Design review of a minibinder against deoxyribose-phosphate aldolase

The binder covers two stretches of exposed strand, and the helices and loops beside them, on deoxyribose-phosphate aldolase from Staphylococcaceae. This surface offers backbone hydrogen bonds, hydrophobic patches and several lysines. The sequence used may represent only one domain of the enzyme.

Target sequence: MNFEKYIDHTLLKPESTRAQIDNIIEEAKNYHFKSICVNPTHVAYAHEKLADSDVLVCTVIGFPLGANTPEVKAFETTNAIDNGADEIDMVINIGALKDGRYDDVQKDIEAVVKAAQGKTVKVIIETTLLTGDEKVKACELSKAAQATFVKTSTGFAGGGATVADVKLMKETVG

Starting binder, 63 residues: MKIKLEGYDYPIDVDVGIDKKEKIPPQISLDADDFTGDKKLDKKILKQVIKALKELVKEVNKS

Co-folded model of the target and the binder:
Amino acid sequence: MNFEKYIDHTLLKPESTRAQIDNIIEEAKNYHFKSICVNPTHVAYAHEKLADSDVLVCTVIGFPLGANTPEVKAFETTNAIDNGADEIDMVINIGALKDGRYDDVQKDIEAVVKAAQGKTVKVIIETTLLTGDEKVKACELSKAAQATFVKTSTGFAGGGATVADVKLMKETVG
Amino acid sequence: MKIKLEGYDYPIDVDVGIDKKEKIPPQISLDADDFTGDKKLDKKILKQVIKALKELVKEVNKS
Repeated sequence: MNFEKYIDHTLLKPESTRAQIDNIIEEAKNYHFKSICVNPTHVAYAHEKLADSDVLVCTVIGFPLGANTPEVKAFETTNAIDNGADEIDMVINIGALKDGRYDDVQKDIEAVVKAAQGKTVKVIIETTLLTGDEKVKACELSKAAQATFVKTSTGFAGGGATVADVKLMKETVG
Repeated sequence: MKIKLEGYDYPIDVDVGIDKKEKIPPQISLDADDFTGDKKLDKKILKQVIKALKELVKEVNKS
């Protein structure tokens, strides 16, 4: 099995330059990674530079806080798709989840899924900020909204994936 | 989940597919800043990333 094809090569620092984007594109091609993940301002450039490659362009929506309104997240998504994004990593509305405002959380994800026009949507739940019950609920709402993946972390809130969280998320979403 | 290299831990992010059969490993994000530009060291880093992904697949599939 070619495990390199399950790696998303990510550069999301706010100071990233086109020279750095060129470097991660070259790395993704040379190592045969699945995708690169870049901030929305780099999507069109990355799409152009990857036109003859099977490496996908992933970008982020409502990132990293998840606190943008659903309308803004939908607009970000439409803009990214129009600029050539193949995959969308959105951040769940963490505060709404903790409030128990589950319809709001689900509608937020649905707005992004609809704007993605059938492209992959991954929902970052930010596990380090959630209880076990909140992780289960976040995954259930992502599934109900017809997202494609749930993702553990933004990389911006400390920590990362744990085996326990990945097992719990997998059990929840099937 | 952490990648251990020369006494340093690298946290990783994991994508879990919704309603997918467990034929395909979970996807992971690799922070490109973890690569150094030194091809020898970067290949070692990649080997550790792949080792971590293989271990994750094994543990998830036990459940």

The binder's second strand runs along target T148 to T152, its third strand pairs with target Y6 to T10, and its helix lies across target F3, Y31 and V166. All structures and binding effects described here are predictions, and nothing has been measured. Each trial mutates the parent, meaning the best design so far, and is compared with it.

Trial 1. The mutations are K to A at position 20, L to E at position 30 and A to L at position 32. Binder K20 only grazes the target, while L30 rests on target I7, H9 and F33, and A32 on target H9 and I24. Together they are predicted to diminish binding greatly, and the parent stays. The pose shifts, and binder E30 keeps its backbone hydrogen bonds but loses the leucine's packing. A charge on this largely hydrophobic patch is a plausible cause, though it is not tested alone.

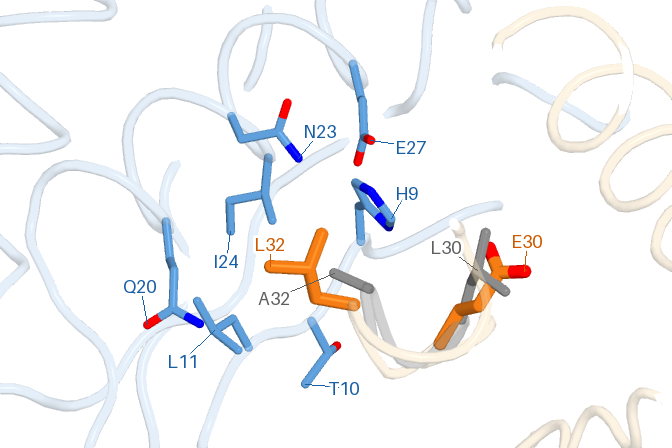
L to E at position 30 and A to L at position 32, with old side chains gray, new ones orange, and target residues including H9, T10 and I24 blue. Dashes in these pictures mark polar contacts in a single prediction; a bond that most other predictions lack is treated as absent in the text.

Trial 2. This trial combines K to W at position 20, P to T at position 26 and L to A at position 53. Binder loop residues K20 and P26 make little contact, and helix residue L53 sits against target F3. The variant is less likely to bind, by the model, and is dropped. The tryptophan fills a pocket lined by target S142, K143, A147 to V150 and V173, but the pose shifts and the second strand loses original backbone pairings. That rearrangement or the smaller side chain at 53 may outweigh the new packing.

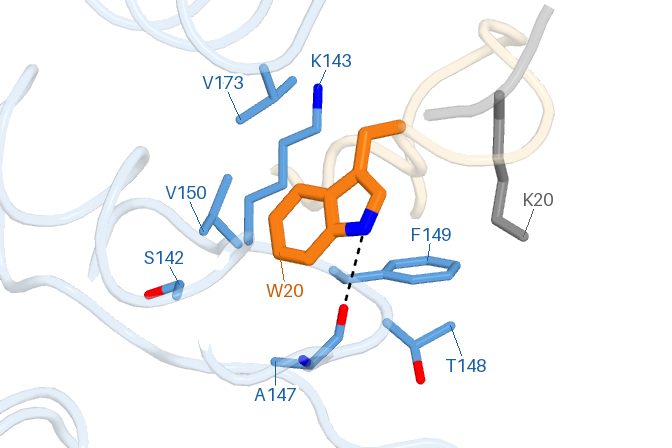
K to W at position 20, with target K143, A147, F149 and V173.

Trial 3. The second strand receives P to Y at position 11 and V to K at position 14. Binder P11 skims target G159 and G160, while V14 hydrogen-bonds to target T152 and contacts target A161 and V166. The pair is expected to reduce affinity and is not kept. The tyrosine hardly reaches the target, and the lysine holds the hydrogen bonds but loses target A161. Valine probably suits this nonpolar spot better than a long, charged side chain.

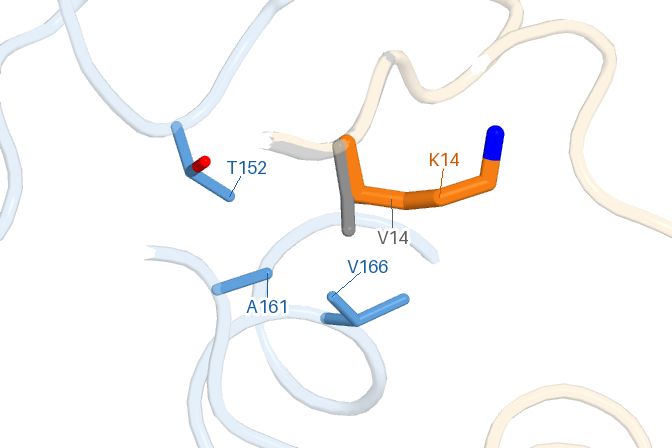
V to K at position 14, with target T152, A161 and V166.

Trial 4. The same strand takes G to A at position 17 and D to K at position 19. The glycine has almost no contact, and the aspartate's backbone pairs with target V173 and G174. This is predicted to boost binding, and the variant becomes the parent. Binder A17 now meets target F149 and K151, while K19 lies against target T148 and F149. The pose shifts, with binder V14 replacing I12 as the backbone partner of target A161. The strand appears to slide by two residues, perhaps into a better-fitting register.

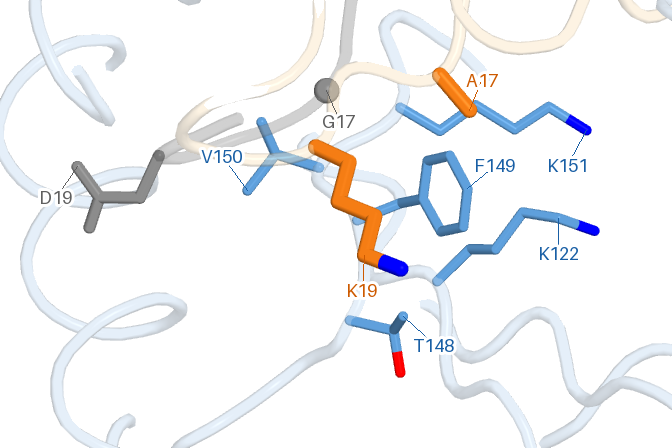
G to A at position 17 and D to K at position 19, with the old binder laid onto the new pose beside target T148, F149 and K151.

Trial 5. Next come K to F at position 20 and L to V at position 46. Binder K20 now touches target V173, and L46 contacts target Y31 and F33. The result is expected to enhance affinity, and both mutations are carried forward. The valine keeps the leucine's partners, while the phenylalanine occupies the pocket between target K143, F149 and V173 and pairs its backbone with target T148. Burying the ring is the likely gain. Tryptophan reaches the same pocket in trial 2, but from a different parent and with different companions.

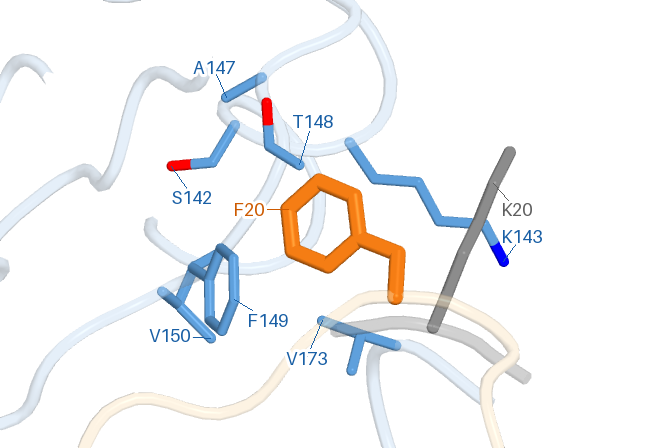
K to F at position 20, with target S142, K143, F149 and V173.

Trial 6. The mutations are I to F at position 24 and Q to E at position 27. Both old residues touch target Y6, and the glutamine also contacts target F149 and hydrogen-bonds to target K34. The pair is predicted to be neutral, so the parent stands. The phenylalanine moves to target V166 and K170. The glutamate forms salt bridges with target K34 and K122 but approaches target E87, whose like charge may offset them.

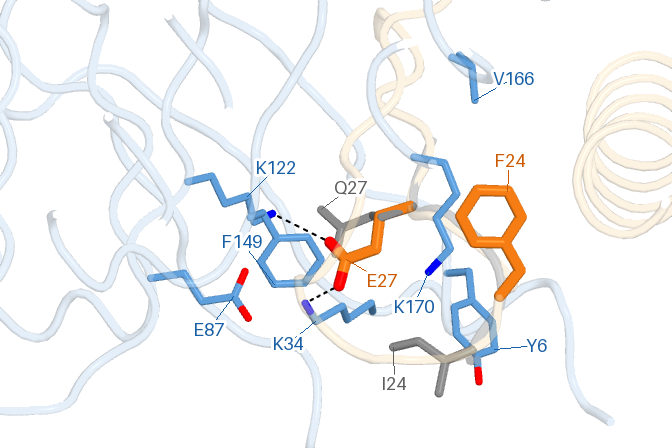
Q to E at position 27 and I to F at position 24, with target Y6, K34, K122, V166 and K170.

Trial 7. This variant carries P to I at position 26, A to S at position 32 and L to M at position 53. The proline brushes target Y6, the alanine contacts target H9 and I24, and the leucine touches target F3. By the model it is about as likely to bind as the parent, which is retained. The methionine adds target Y6 and I7, while the serine keeps only the backbone bond to target T10. The gain and loss of packing may cancel.

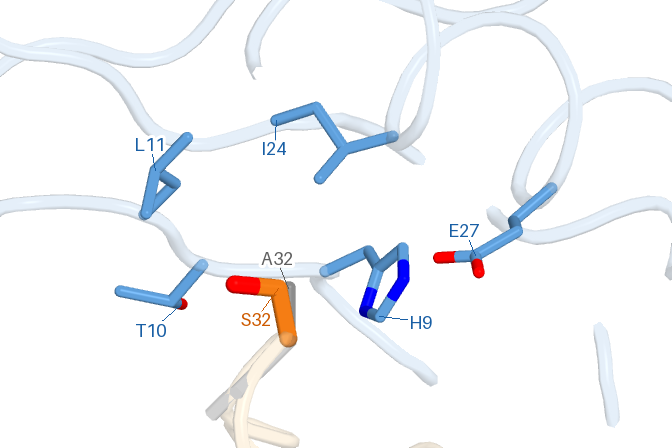
A to S at position 32, with target H9, T10 and I24.

Trial 8. Here Q to E at position 27 is paired with D to E at position 33. The glutamine lies against target Y6, K34 and F149, and the aspartate forms a salt bridge with target K13. Affinity is expected to stay about the same, and the parent is unchanged. Binder E27 again sits among target K34, K122 and E87, while E33 keeps the bridge and reaches target L11. These added contacts seem to be worth little here.

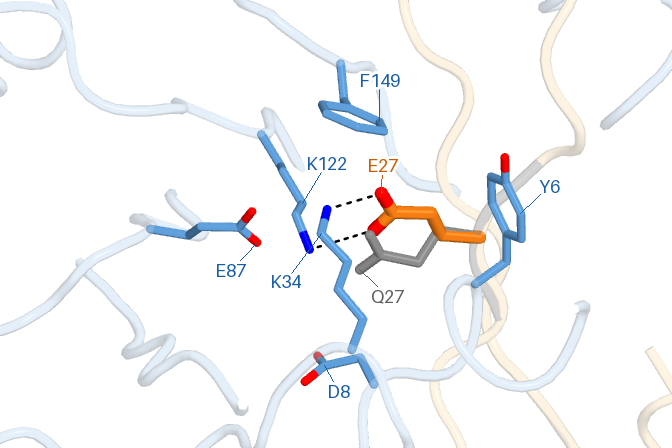
Q to E at position 27, with target K34, E87 and K122.

Trial 9. The mutations are A to N at position 32 and V to I at position 49. The alanine sits in a loop against target H9 and I24, and the valine in the helix against target I7. The combination is predicted to be deleterious and is set aside. The isoleucine keeps the same partner, while the asparagine trades target H9 for L11. A larger side chain may fit poorly at 32, which would agree with the leucine and serine trials.

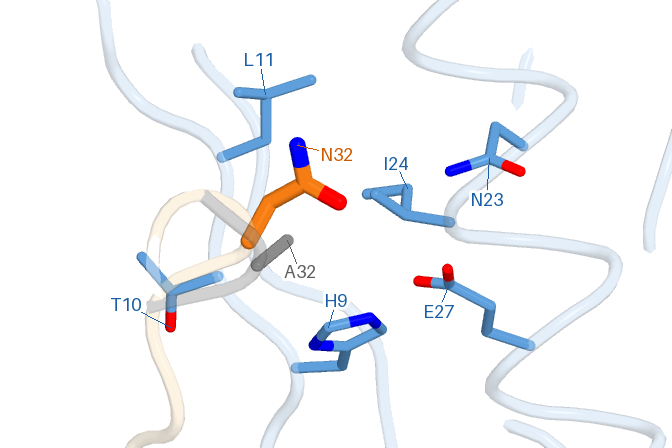
A to N at position 32, with target H9, L11 and I24.

Trial 10. This trial makes F to T at position 20, E to N at position 22 and I to Y at position 50. Binder F20 fills its pocket, E22 bonds through its backbone to target K170, and I50 rests on target F3 and E4. The model makes this variant far less likely to bind, and it is discarded. The asparagine keeps the bond and the tyrosine adds target I7. The threonine gains hydrogen bonds but covers less of the pocket, suggesting that polar contacts do not replace hydrophobic burial there.

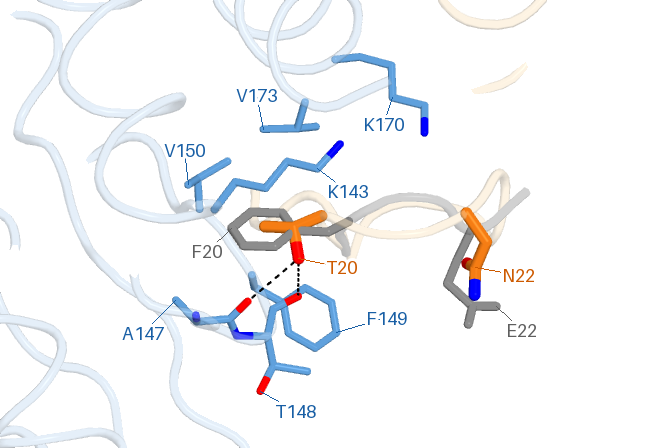
F to T at position 20 and E to N at position 22, with target A147, T148, K170 and V173.

Trial 11. The changes are P to D at position 26 and L to K at position 30. The proline scarcely meets target Y6, while the leucine touches target I7 and pairs with target D8 and T10. A large reduction in affinity is expected, so the parent remains. The aspartate reaches target F149, and the lysine keeps the leucine's contacts and adds a hydrogen bond to target H9. These contacts do not explain the loss, though partly burying a charge at 30 could, as in trial 1.

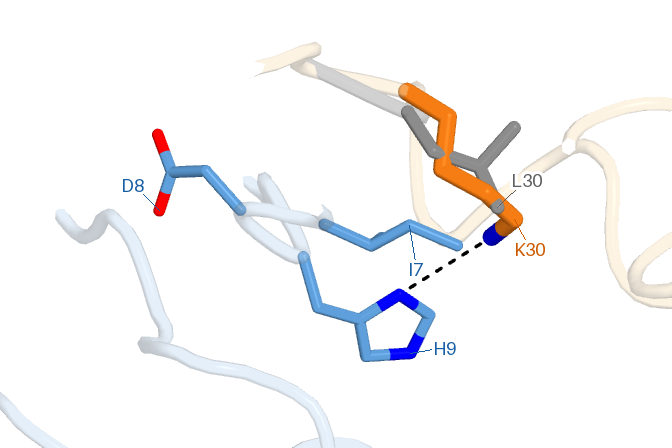
L to K at position 30, with target I7, D8 and H9.

Trial 12. The mutations are F to K at position 20 and I to V at position 28. The phenylalanine occupies the pocket by target F149, and the isoleucine's backbone pairs with target Y6 and D8. They are predicted to diminish binding sharply, and neither is kept. The valine preserves the pairing, but the lysine leaves the pocket and loses the backbone bond to target T148. The emptied pocket is the likelier cause.

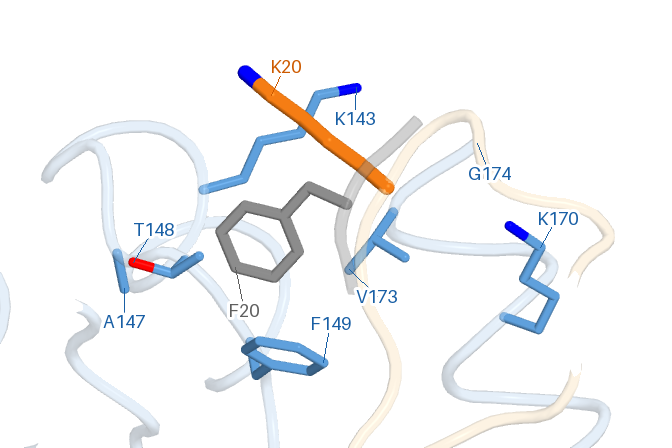
F to K at position 20, with target T148, F149, K170 and V173.

Trial 13. This variant has Q to E at position 27, L to I at position 41 and V to I at position 60. The glutamine contacts target Y6, K34 and F149, the leucine has no lasting contact, and the valine only skims the target helix around K167. It is more likely to bind, by the model, and becomes the parent. Binder E27 forms its two salt bridges, I41 stays off the interface, and I60 settles against target K167 and K170. Since the glutamate appears in two neutral trials, the helix mutations may matter more, though neither is isolated.

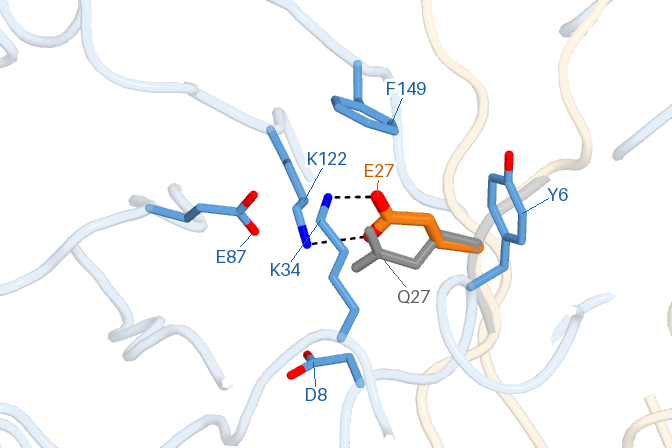
Q to E at position 27, with target Y6, K34, E87 and K122.

Trial 14. Next are F to V at position 20 and D to I at position 42. The phenylalanine spans its pocket, and the aspartate lies near the like charge of target E27. The net effect is predicted to be neutral, and the parent is kept. The valine holds target K143, T148, F149 and V173, while the isoleucine removes the repulsion and contacts target E27 and Y31. Either a smaller hydrophobic residue suffices at 20, or a gain at 42 masks its cost.

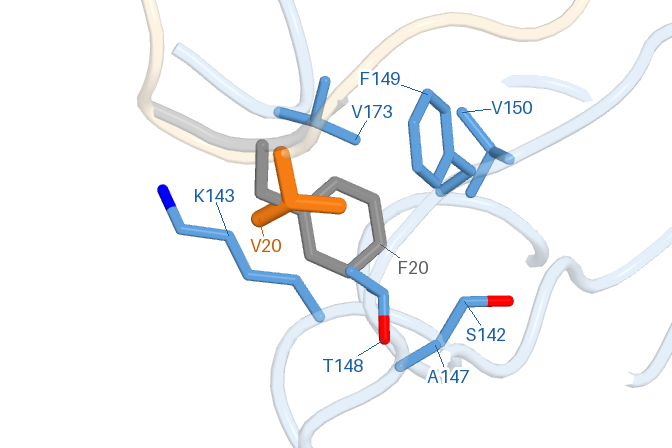
F to V at position 20, with target K143, T148, F149 and V173.

Trial 15. The mutations are P to I at position 11 and D to E at position 33. The proline has no stable target partner, and the aspartate bridges to target K13. The pair is predicted to be beneficial and is carried forward. The isoleucine also stays clear of the target, and the glutamate adds target L11, just as in the neutral trial 8. The contacts leave the gain unexplained, although replacing proline may steady the binder's second strand.

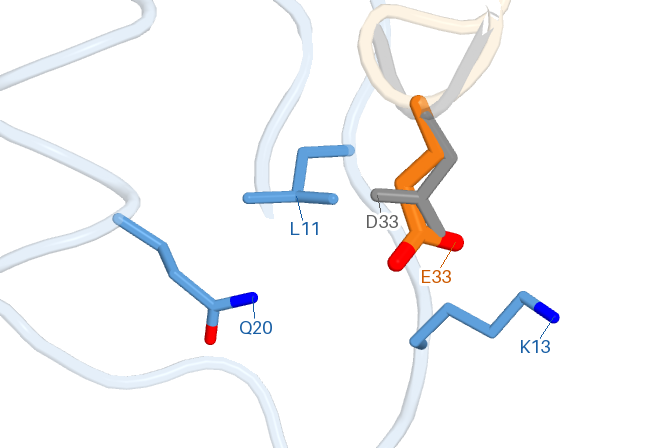
D to E at position 33, with target L11, K13 and Q20.

Trial 16. This trial makes K to V at position 19 and E to N at position 59. The lysine lies on target T148 and F149, and the glutamate touches target V163 and forms a salt bridge with target K167. These mutations are expected to reduce affinity, and the parent stands. The valine retains only target F149 and the asparagine only target V163. Lost packing, the lost salt bridge or both may be responsible.

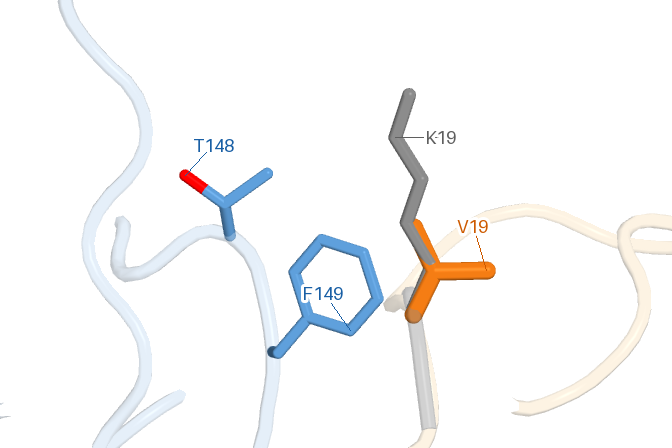
K to V at position 19, with target T148 and F149.

Trial 17. The mutations are M to V at position 1 and I to M at position 24. Binder M1 both rests on target A161 and pairs with its backbone, while binder I24 touches target Y6. Binding is predicted to diminish, so neither is adopted. The new methionine still meets target Y6, but the valine keeps only the backbone bond, and binder V14 and V16 lose their contacts with target A161. The longer side chain at position 1 may help hold this corner together.

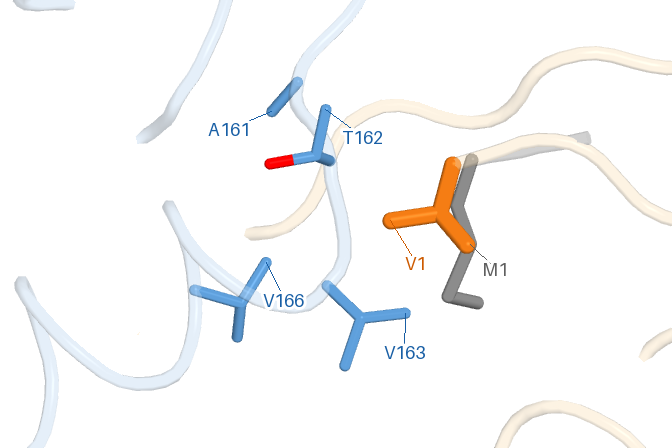
M to V at position 1, with target A161, T162, V163 and V166.

The best design overall comes from trial 15 and carries the mutations of trials 4, 5, 13 and 15. Its interface is modelled with confidence, and it is predicted to be far more likely to bind than the starting binder.

Final sequence: MKIKLEGYDYIIDVDVAIKFKEKIPPEISLDAEDFTGDKKIDKKIVKQVIKALKELVKEINKS

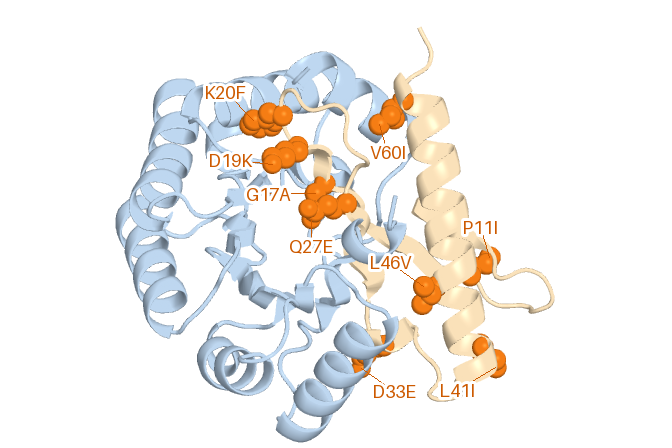
The whole final complex, with the target pale blue, the binder pale orange and side chains that differ from the start as orange spheres.

The predictions favor a binder that pairs its backbone with both target strands. Binder positions 16, 18 and 20 pair with target T152, V150 and T148, and positions 28, 30 and 32 with target Y6, D8 and T10. In that register, position 20 is best hydrophobic, with phenylalanine filling the pocket and valine tolerated alongside isoleucine at 42. Leucine is favored at 30 and a small residue at 32.

Around this core, the preferred designs have methionine at binder position 1, alanine at 17, lysine at 19 and isoleucine at 60. Acidic residues at 27, 33 and 59 face target lysines, although extra salt bridges do not reliably improve predicted binding. The predictions argue against a charge at 30, lysine or threonine at 20, and larger side chains at 32. Every trial changes several residues, so each single-position preference remains an inference.